Scientist: The target is a DUF1508 domain-containing protein from a viral metagenome, and the binder is an antibody Fv, with each chain numbered straight through from its first residue.
Target sequence: MTNNYKQKWHRVKIEGFFCYSLKISENFIFQIEPTNDGEYLIWFAAHGWLHEFLVVKSFKSAKSICNEIAIIIKNIRKIK
Starting heavy and light chains: VH: QVQLVQSGAEVKKPGASVKVSCKASGYTFTDSVMHWVRQAPGQRLEWMGWIGLRLGSTRYSQKFQDRVTITRDTSTTTAYMELSSLRSEDTAVYYCALPSRSLDSNEMGIWGQGTMVTVSS VL: DIVMTQSPDSLAVSLGERATINCKSSQSVFYEPFNQNLLAWYQQKPGQPPNLLIYWASTRVSGVPDRFSGSGSGTDFTLTISSLQAEDVAVYYCHQNLYDPLTFGGGTKVEIK

Predicted starting complex, target first:
């Protein structure tokens, strides 16, 4: 399970920044957005509703967290 | 159902600051983003920024980045928008707005009544 | 900034007739993760805040009359009022919610002819 879980990130350029989205399913999406303080806000979208999930200091950490959670969600759904 | 009630109209001189409040009543203040949007008389709506109500993260329009501060107080379910170094061009109605939980979208479905700010020399 | 261009600036339509409002964005507002165009239509009457009518280009908010419909994709969008009523006299704005800064069109004033 170490490196076979590639996640397809969608990139959108906004005023010189990139915002990134990870679609886990039609109903579950992570979005990463830079903040005014130079941090990164992770949104979790569930059924169209955006929920503030977490703020982290680096983009790499934001992606890593989202990727790991996506793996967990996909594995749980497959078990069922 | 969420209602947004804003502070009353303000008259300011150029160079002053204004702080508009937006009190949310109803439900979860911490599970949404609040936008601030203004409208000068006879002009289009202009987005100023948003604040994430749970974590307090902000995003400002580049036009306002150096003059606007958006904050919130979760204990009073109130958000604030402060605009400094006011000019006559800042005369506008200022709105707070939220996405509606009944929609599948992040569009602004719930709006405050608006706060008129007049900047006159 | 994404420029939202509405046409016409104003529109006079007889009661019961069709009103058509166009909106063009300077860039595509299609957001692939949602598989949706992040384009909305707002109605604003004098002295009132905007009222959301349509989101995702064509999805009507619950309670909005069936005579309001949205269509289009990418950069070109249309709001249609199939049978204009007196209470539909307002200014209509398109809005994109994909790119910061979020931007609105210049508005289209709809009047009774």
Every structure and outcome we discuss is computed, not measured. The first trial is heavy R101Y. R101 sits in CDR-H3 and packs against target W49. What does the swap do?

Colleague: It scores below the parent, so the starting design stays. The model cannot settle on a position for Y101, which leaves the W49 contact without support. The contacts don't say why tyrosine fares this way.

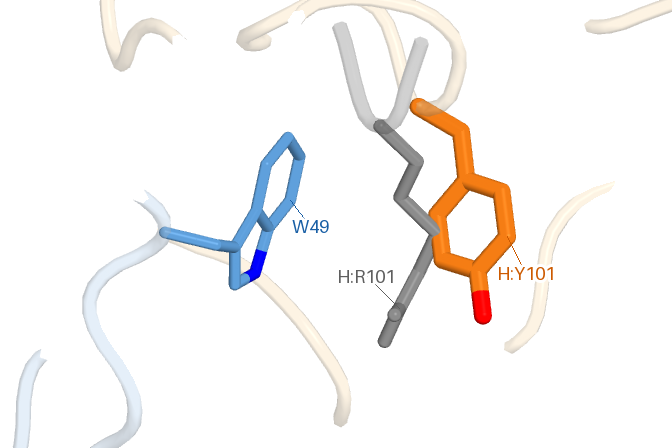
Close-up of heavy R101Y near target W49, with the old side chain in gray, the new one in orange and the target residue in blue. Here and below, any dashes link polar atoms that lie close in one sampled model; only those that persist from model to model count as bonds in the text.

Scientist: Next is light P101I, made on that same starting design. P101 is in CDR-L3 and rests on target E15. How does isoleucine do there?

Colleague: Predicted binding is far stronger, and P101I is carried forward in the new parent. I101 keeps E15 and adds target I14. Nearby, the side chain of heavy Q62 gains an H-bond to the backbone of E15, and light L98 reaches I14, while light D100 loses its own contact with I14. A likely reason is that isoleucine offers more greasy surface to I14 than proline does.

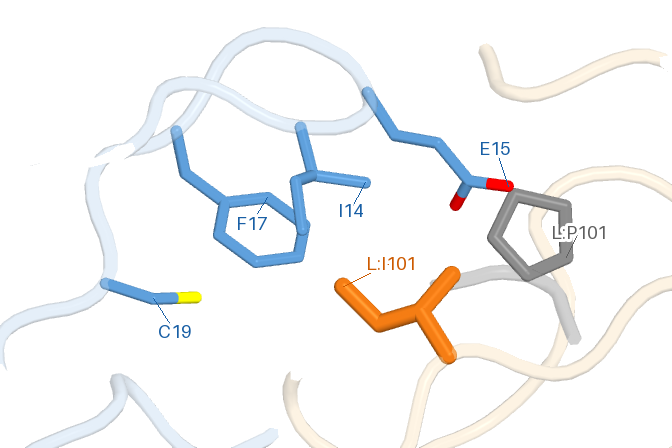
Close-up of light P101I with target I14, E15, F17 and C19, the old binder laid onto the new pose.

Scientist: Heavy R101F returns to the CDR-H3 position, now on the new parent, where R101 still packs on target W49. Does phenylalanine change anything?

Colleague: Computed binding is about level, so the parent stays. F101 also packs on W49. Presumably an aromatic ring can replace arginine's long chain against the tryptophan. That doesn't explain the earlier tyrosine result, which was obtained on a different parent.

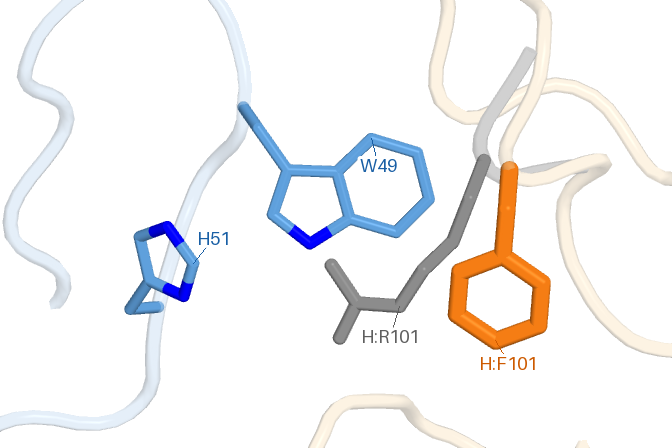
Close-up of heavy R101F with target W49 and H51.

Scientist: Then comes a pair in CDR-H2, heavy L55Y + G56N. L55 makes a backbone H-bond to target E52 and packs on E52, L54 and V55. G56 hardly meets E52. What happens?

Colleague: The pair scores neither clearly above nor clearly below the parent, which is kept. Y55 holds all of L55's contacts, packs on F53 as well, and adds a side-chain H-bond to the F53 backbone. But heavy R54 loses its own H-bond to that backbone, and N56 finds no lasting contact. The gain and the loss may roughly cancel.

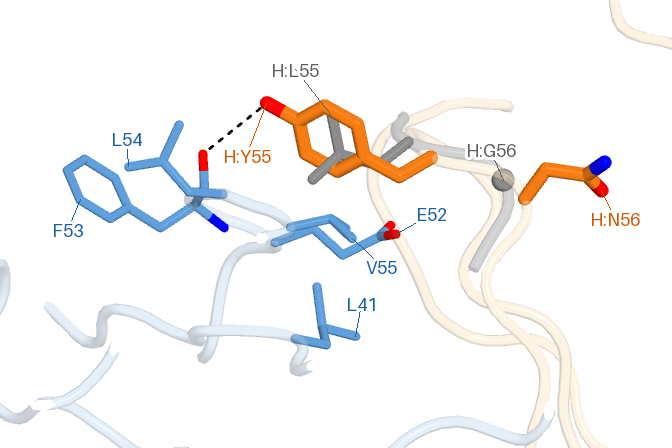
Close-up of heavy L55Y + G56N with target L41, E52, F53, L54 and V55.

Scientist: The next trial spans both chains: heavy V33T + light D100R. V33, in CDR-H1, packs on target W43. D100, in CDR-L3, lies close to target E33, negative beside negative. What does the pair do?

Colleague: It is predicted to strengthen binding, by a plain margin, and both swaps enter the parent. R100 forms a salt bridge with E33, an H-bond to Q31 and a packing contact with W43. T33 keeps only a slight touch on W43. Replacing a repulsion with an attraction at E33 is the likely benefit, though the trial doesn't separate the two swaps.

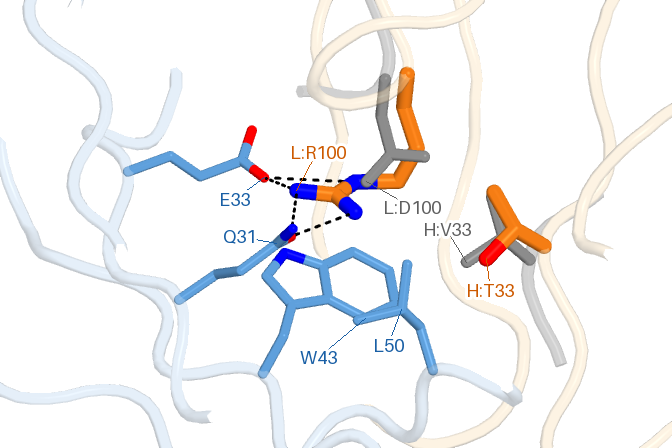
Close-up of heavy V33T + light D100R with target Q31, E33, W43 and L50.

Scientist: Now heavy D31F + S100N. D31, in CDR-H1, gives a backbone H-bond to target W49, and S100, in CDR-H3, only grazes W49. Does the parent hold?

Colleague: It does, with predicted binding essentially unchanged. F31 keeps the backbone H-bond, and N100 grazes W49 just as serine did. The side chain at 31 seems to matter little while the backbone stays in place.

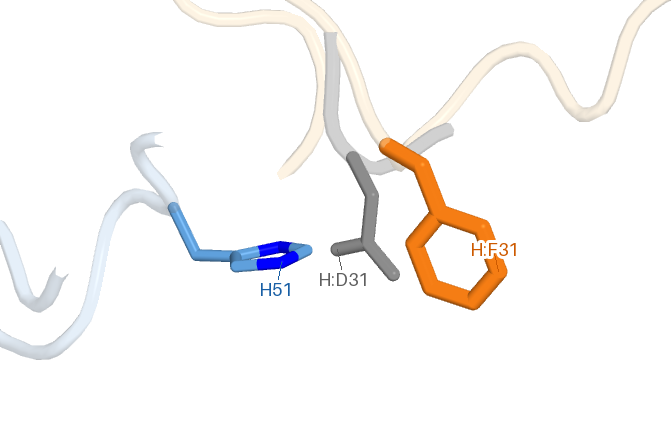
Close-up of heavy D31F with target H51.

Scientist: Heavy D31T tests the same CDR-H1 position alone, against the same backbone H-bond to target W49. What does a small polar residue do?

Colleague: There is no real change in computed binding, and the parent remains. T31 makes the same backbone H-bond. That fits a position where the backbone does the work.

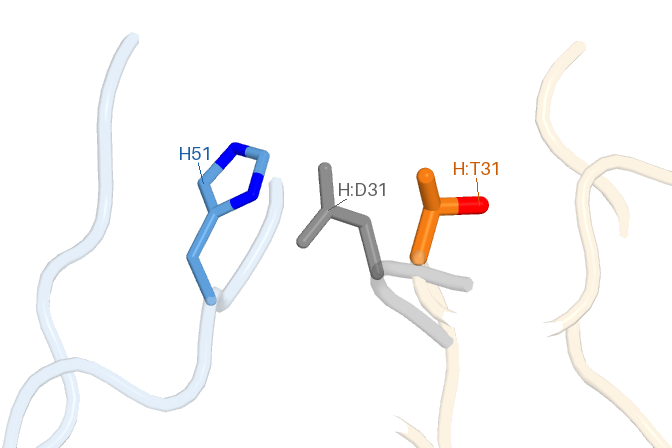
Close-up of heavy D31T with target H51.

Scientist: Heavy S100A + light Y99F is next. S100 grazes target W49. Y99, in CDR-L3, packs on target V12, C19, Y20 and Q31, with an H-bond to S21. What follows when both hydroxyls go?

Colleague: The result is a near tie, so the parent is kept. F99 loses the S21 H-bond but keeps all four packing contacts and adds I14. A100 still grazes W49. The aromatic ring probably contributes more at 99 than the hydroxyl does.

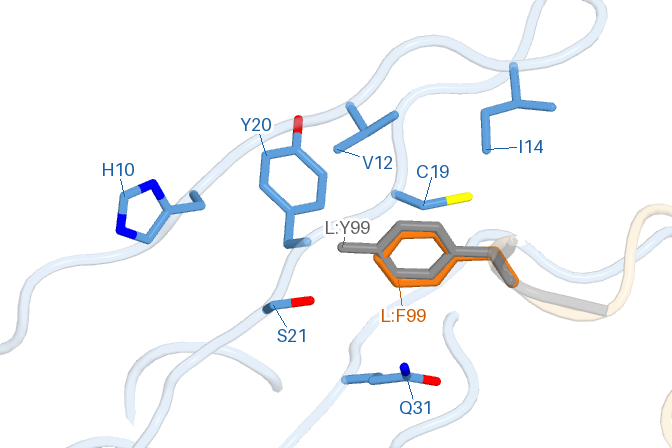
Close-up of light Y99F with target H10, V12, I14, C19, Y20, S21 and Q31.

Scientist: Staying in CDR-L3, light Y99D + I101V changes that same tyrosine, with its four packing partners and S21 H-bond, along with I101, which packs on target I14 and E15. How does it fare?

Colleague: It scores far below the parent, which stays. D99 keeps none of tyrosine's contacts and packs only on I14, while V101 has no steady contact. Heavy Q62 also loses its H-bond to the E15 backbone. A small, charged side chain is a poor substitute for a ring among mostly greasy neighbours, but the share owed to each swap is unknown.

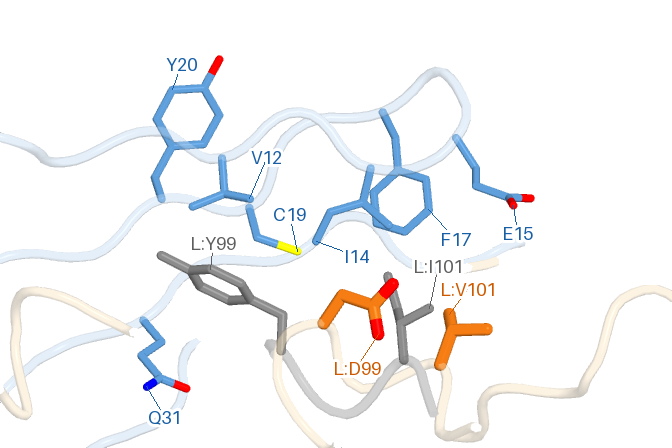
Close-up of light Y99D + I101V with target V12, I14, E15, F17, C19, Y20 and Q31.

Scientist: Heavy D31I + G52F comes next. D31 has its backbone H-bond to target W49, and G52, in CDR-H2, lightly touches target E52. What does the model say?

Colleague: The pair is predicted to weaken binding by a large margin, so the parent stands. F52 packs on L41 and E52, yet heavy L53 and R54 lose their backbone H-bonds to E52, and I31 loses the one to W49. Bulk in place of glycine may push the loop away from E52, though the swaps aren't tested apart.

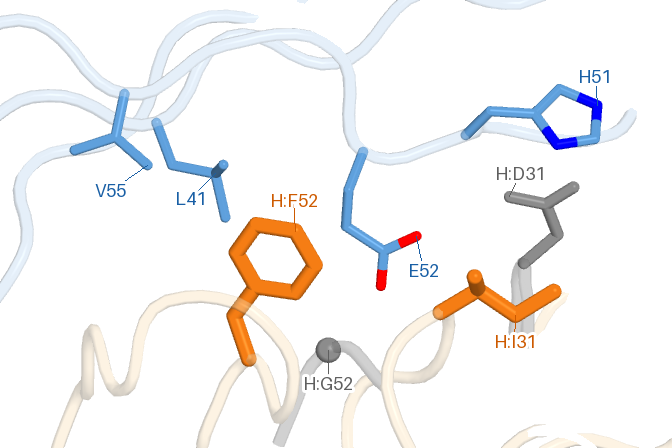
Close-up of heavy D31I + G52F with target L41, H51, E52 and V55.

Scientist: What about heavy R101P + light R100D? Heavy R101 packs on target W49. Light R100 has the E33 salt bridge, the Q31 H-bond and the packing on W43.

Colleague: Affinity is expected to fall, and the parent is retained. D100 keeps an H-bond to Q31 but again sets a negative charge near E33 and leaves W43. P101 only brushes W49. Lost charge pairing is a reasonable suspect, but proline could share the blame.

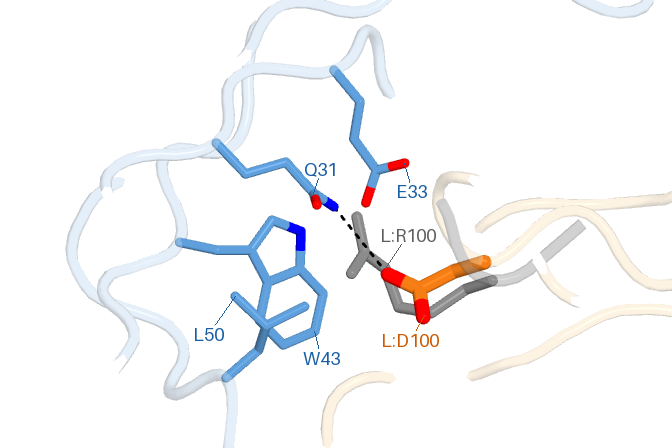
Close-up of light R100D with target Q31, E33, W43 and L50.

Scientist: Heavy D31Q + light E32L follows. D31 offers the backbone H-bond to target W49, and E32, in CDR-L1, hardly meets target K23. Is there any shift?

Colleague: None worth acting on: computed binding matches the parent's, which is kept. Q31 retains the backbone H-bond, and L32 now packs on H10. Heavy R59 loses its salt bridge with E33, yet the total holds. The new contacts may offset that loss.

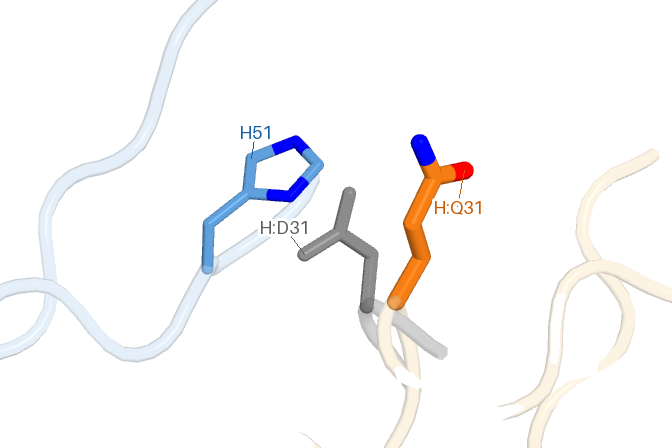
Close-up of heavy D31Q with target H51.

Scientist: Light Y99V + R100V puts valine at two neighbouring CDR-L3 positions. Y99 has its packing on target V12, C19, Y20 and Q31 and its S21 H-bond; R100 has its ties to Q31, E33 and W43. What is the outcome?

Colleague: Predicted binding is weaker, and the parent stays. V99 packs only on I14 and C19, and V100 on F17 and E33, with no salt bridge. Valine lacks both the ring and the positive charge, which probably explains the drop, but the pair doesn't show which loss costs more.

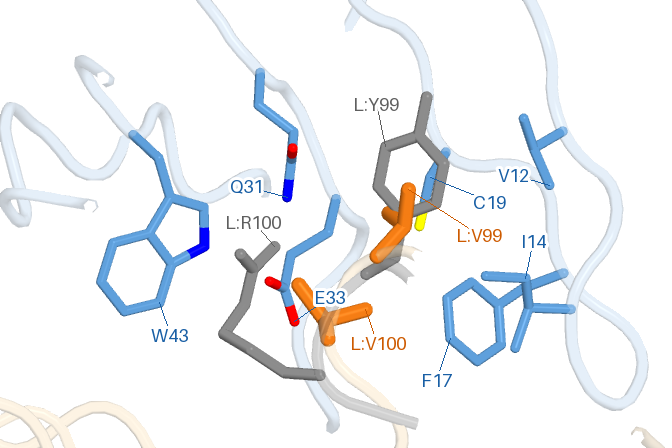
Close-up of light Y99V + R100V with target V12, I14, F17, C19, Q31, E33 and W43.

Scientist: Heavy D31E lengthens the acidic side chain in CDR-H1, where D31 makes its backbone H-bond to target W49. Does that matter?

Colleague: Not noticeably; it scores level with the parent, which remains. E31 only brushes W49 and the backbone H-bond is gone, while heavy L55 gains packing on V55. So even that H-bond seems dispensable here, perhaps because neighbours compensate.

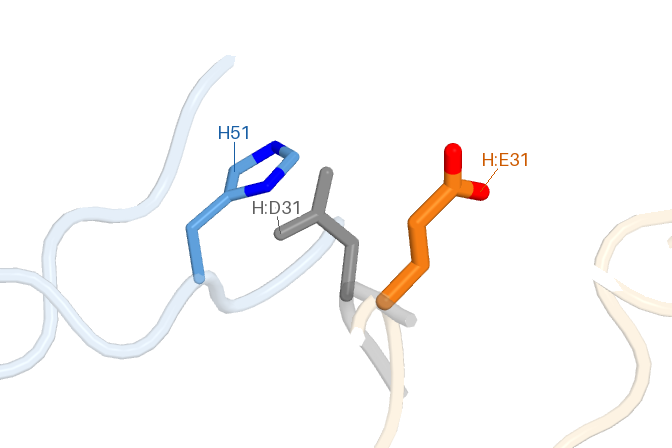
Close-up of heavy D31E with target H51.

Scientist: Light R100D + I101P puts back the two residues the starting design had in CDR-L3. R100 holds target E33, Q31 and W43, and I101 packs on target I14 and E15. Where does it land?

Colleague: Far below the parent, which is kept. D100 sits near E33 with matching negative charge, P101 touches only E15, and heavy Q62 loses its H-bond to the E15 backbone. Light Y99 also loses its S21 H-bond. Lost charge pairing and lost greasy contact both fit, and they can't be separated here.

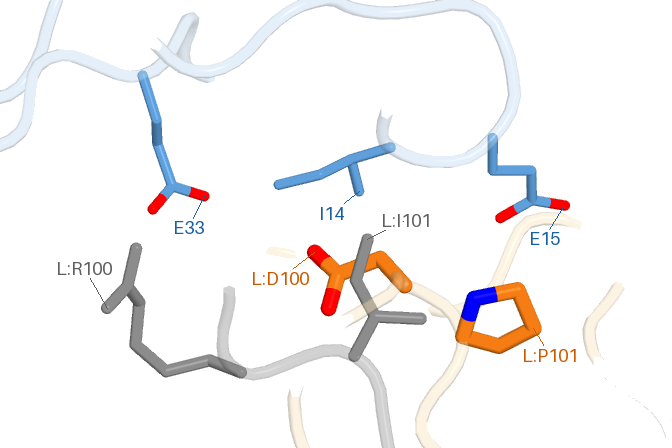
Close-up of light R100D + I101P with target I14, E15 and E33, the old binder laid onto the new pose.

Scientist: Heavy R101W places the largest aromatic residue in CDR-H3, where R101 packs on target W49. What is its effect?

Colleague: Computed binding stays about the same, and the parent is unchanged. W101 packs on W49 too. As with phenylalanine, a flat ring appears to serve as well as arginine.

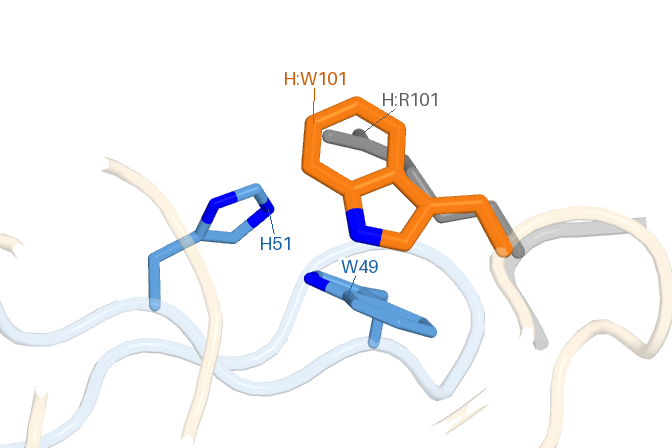
Close-up of heavy R101W with target W49 and H51.

Scientist: Which design ends up as the overall best?

Colleague: The parent carrying light P101I, heavy V33T and light D100R. It scores far above the starting design, though its modelled interface is only moderately confident.
Final heavy and light chains: VH: QVQLVQSGAEVKKPGASVKVSCKASGYTFTDSTMHWVRQAPGQRLEWMGWIGLRLGSTRYSQKFQDRVTITRDTSTTTAYMELSSLRSEDTAVYYCALPSRSLDSNEMGIWGQGTMVTVSS VL: DIVMTQSPDSLAVSLGERATINCKSSQSVFYEPFNQNLLAWYQQKPGQPPNLLIYWASTRVSGVPDRFSGSGSGTDFTLTISSLQAEDVAVYYCHQNLYRILTFGGGTKVEIK

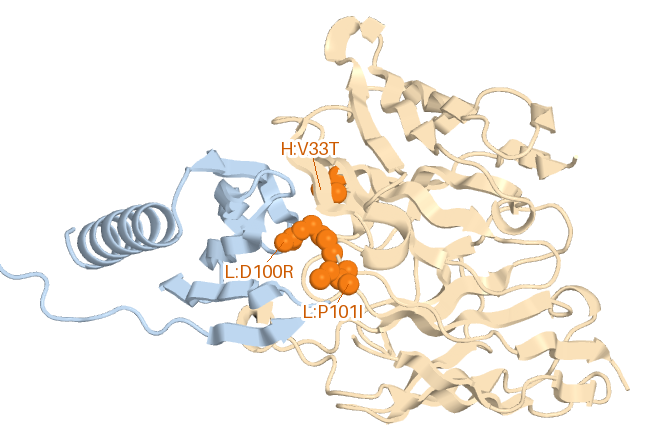
The whole final complex, target in pale blue and binder in pale orange, with the side chains that differ from the start as orange spheres.

Scientist: So what does this target want from a binder?

Colleague: The predictions favor a light-chain CDR-L3 that matches a greasy patch beside an acidic one. At light 101, isoleucine suits I14 and E15 better than proline, the one clear single-swap gain. At light 99, they favor an aromatic ring over V12, C19 and Y20; phenylalanine does about as well as tyrosine, while aspartate and valine fall short in paired trials. At light 100, they favor a positive charge facing E33. Aspartate and valine do worse there, but always alongside another swap, so that lesson is likely rather than proven. Whether T33 helps is unresolved.

On the heavy chain, L53, R54 and L55 of CDR-H2 line up backbone H-bonds with E52. Keeping glycine at 52 looks prudent, since the bulky swap there coincides with the loss of two of them, though D31I came with it. Heavy 31 accepts varied side chains. Heavy 101 takes arginine, phenylalanine or tryptophan against W49, with tyrosine and proline less promising. Above all, the predictions advise against placing acidic side chains near E33.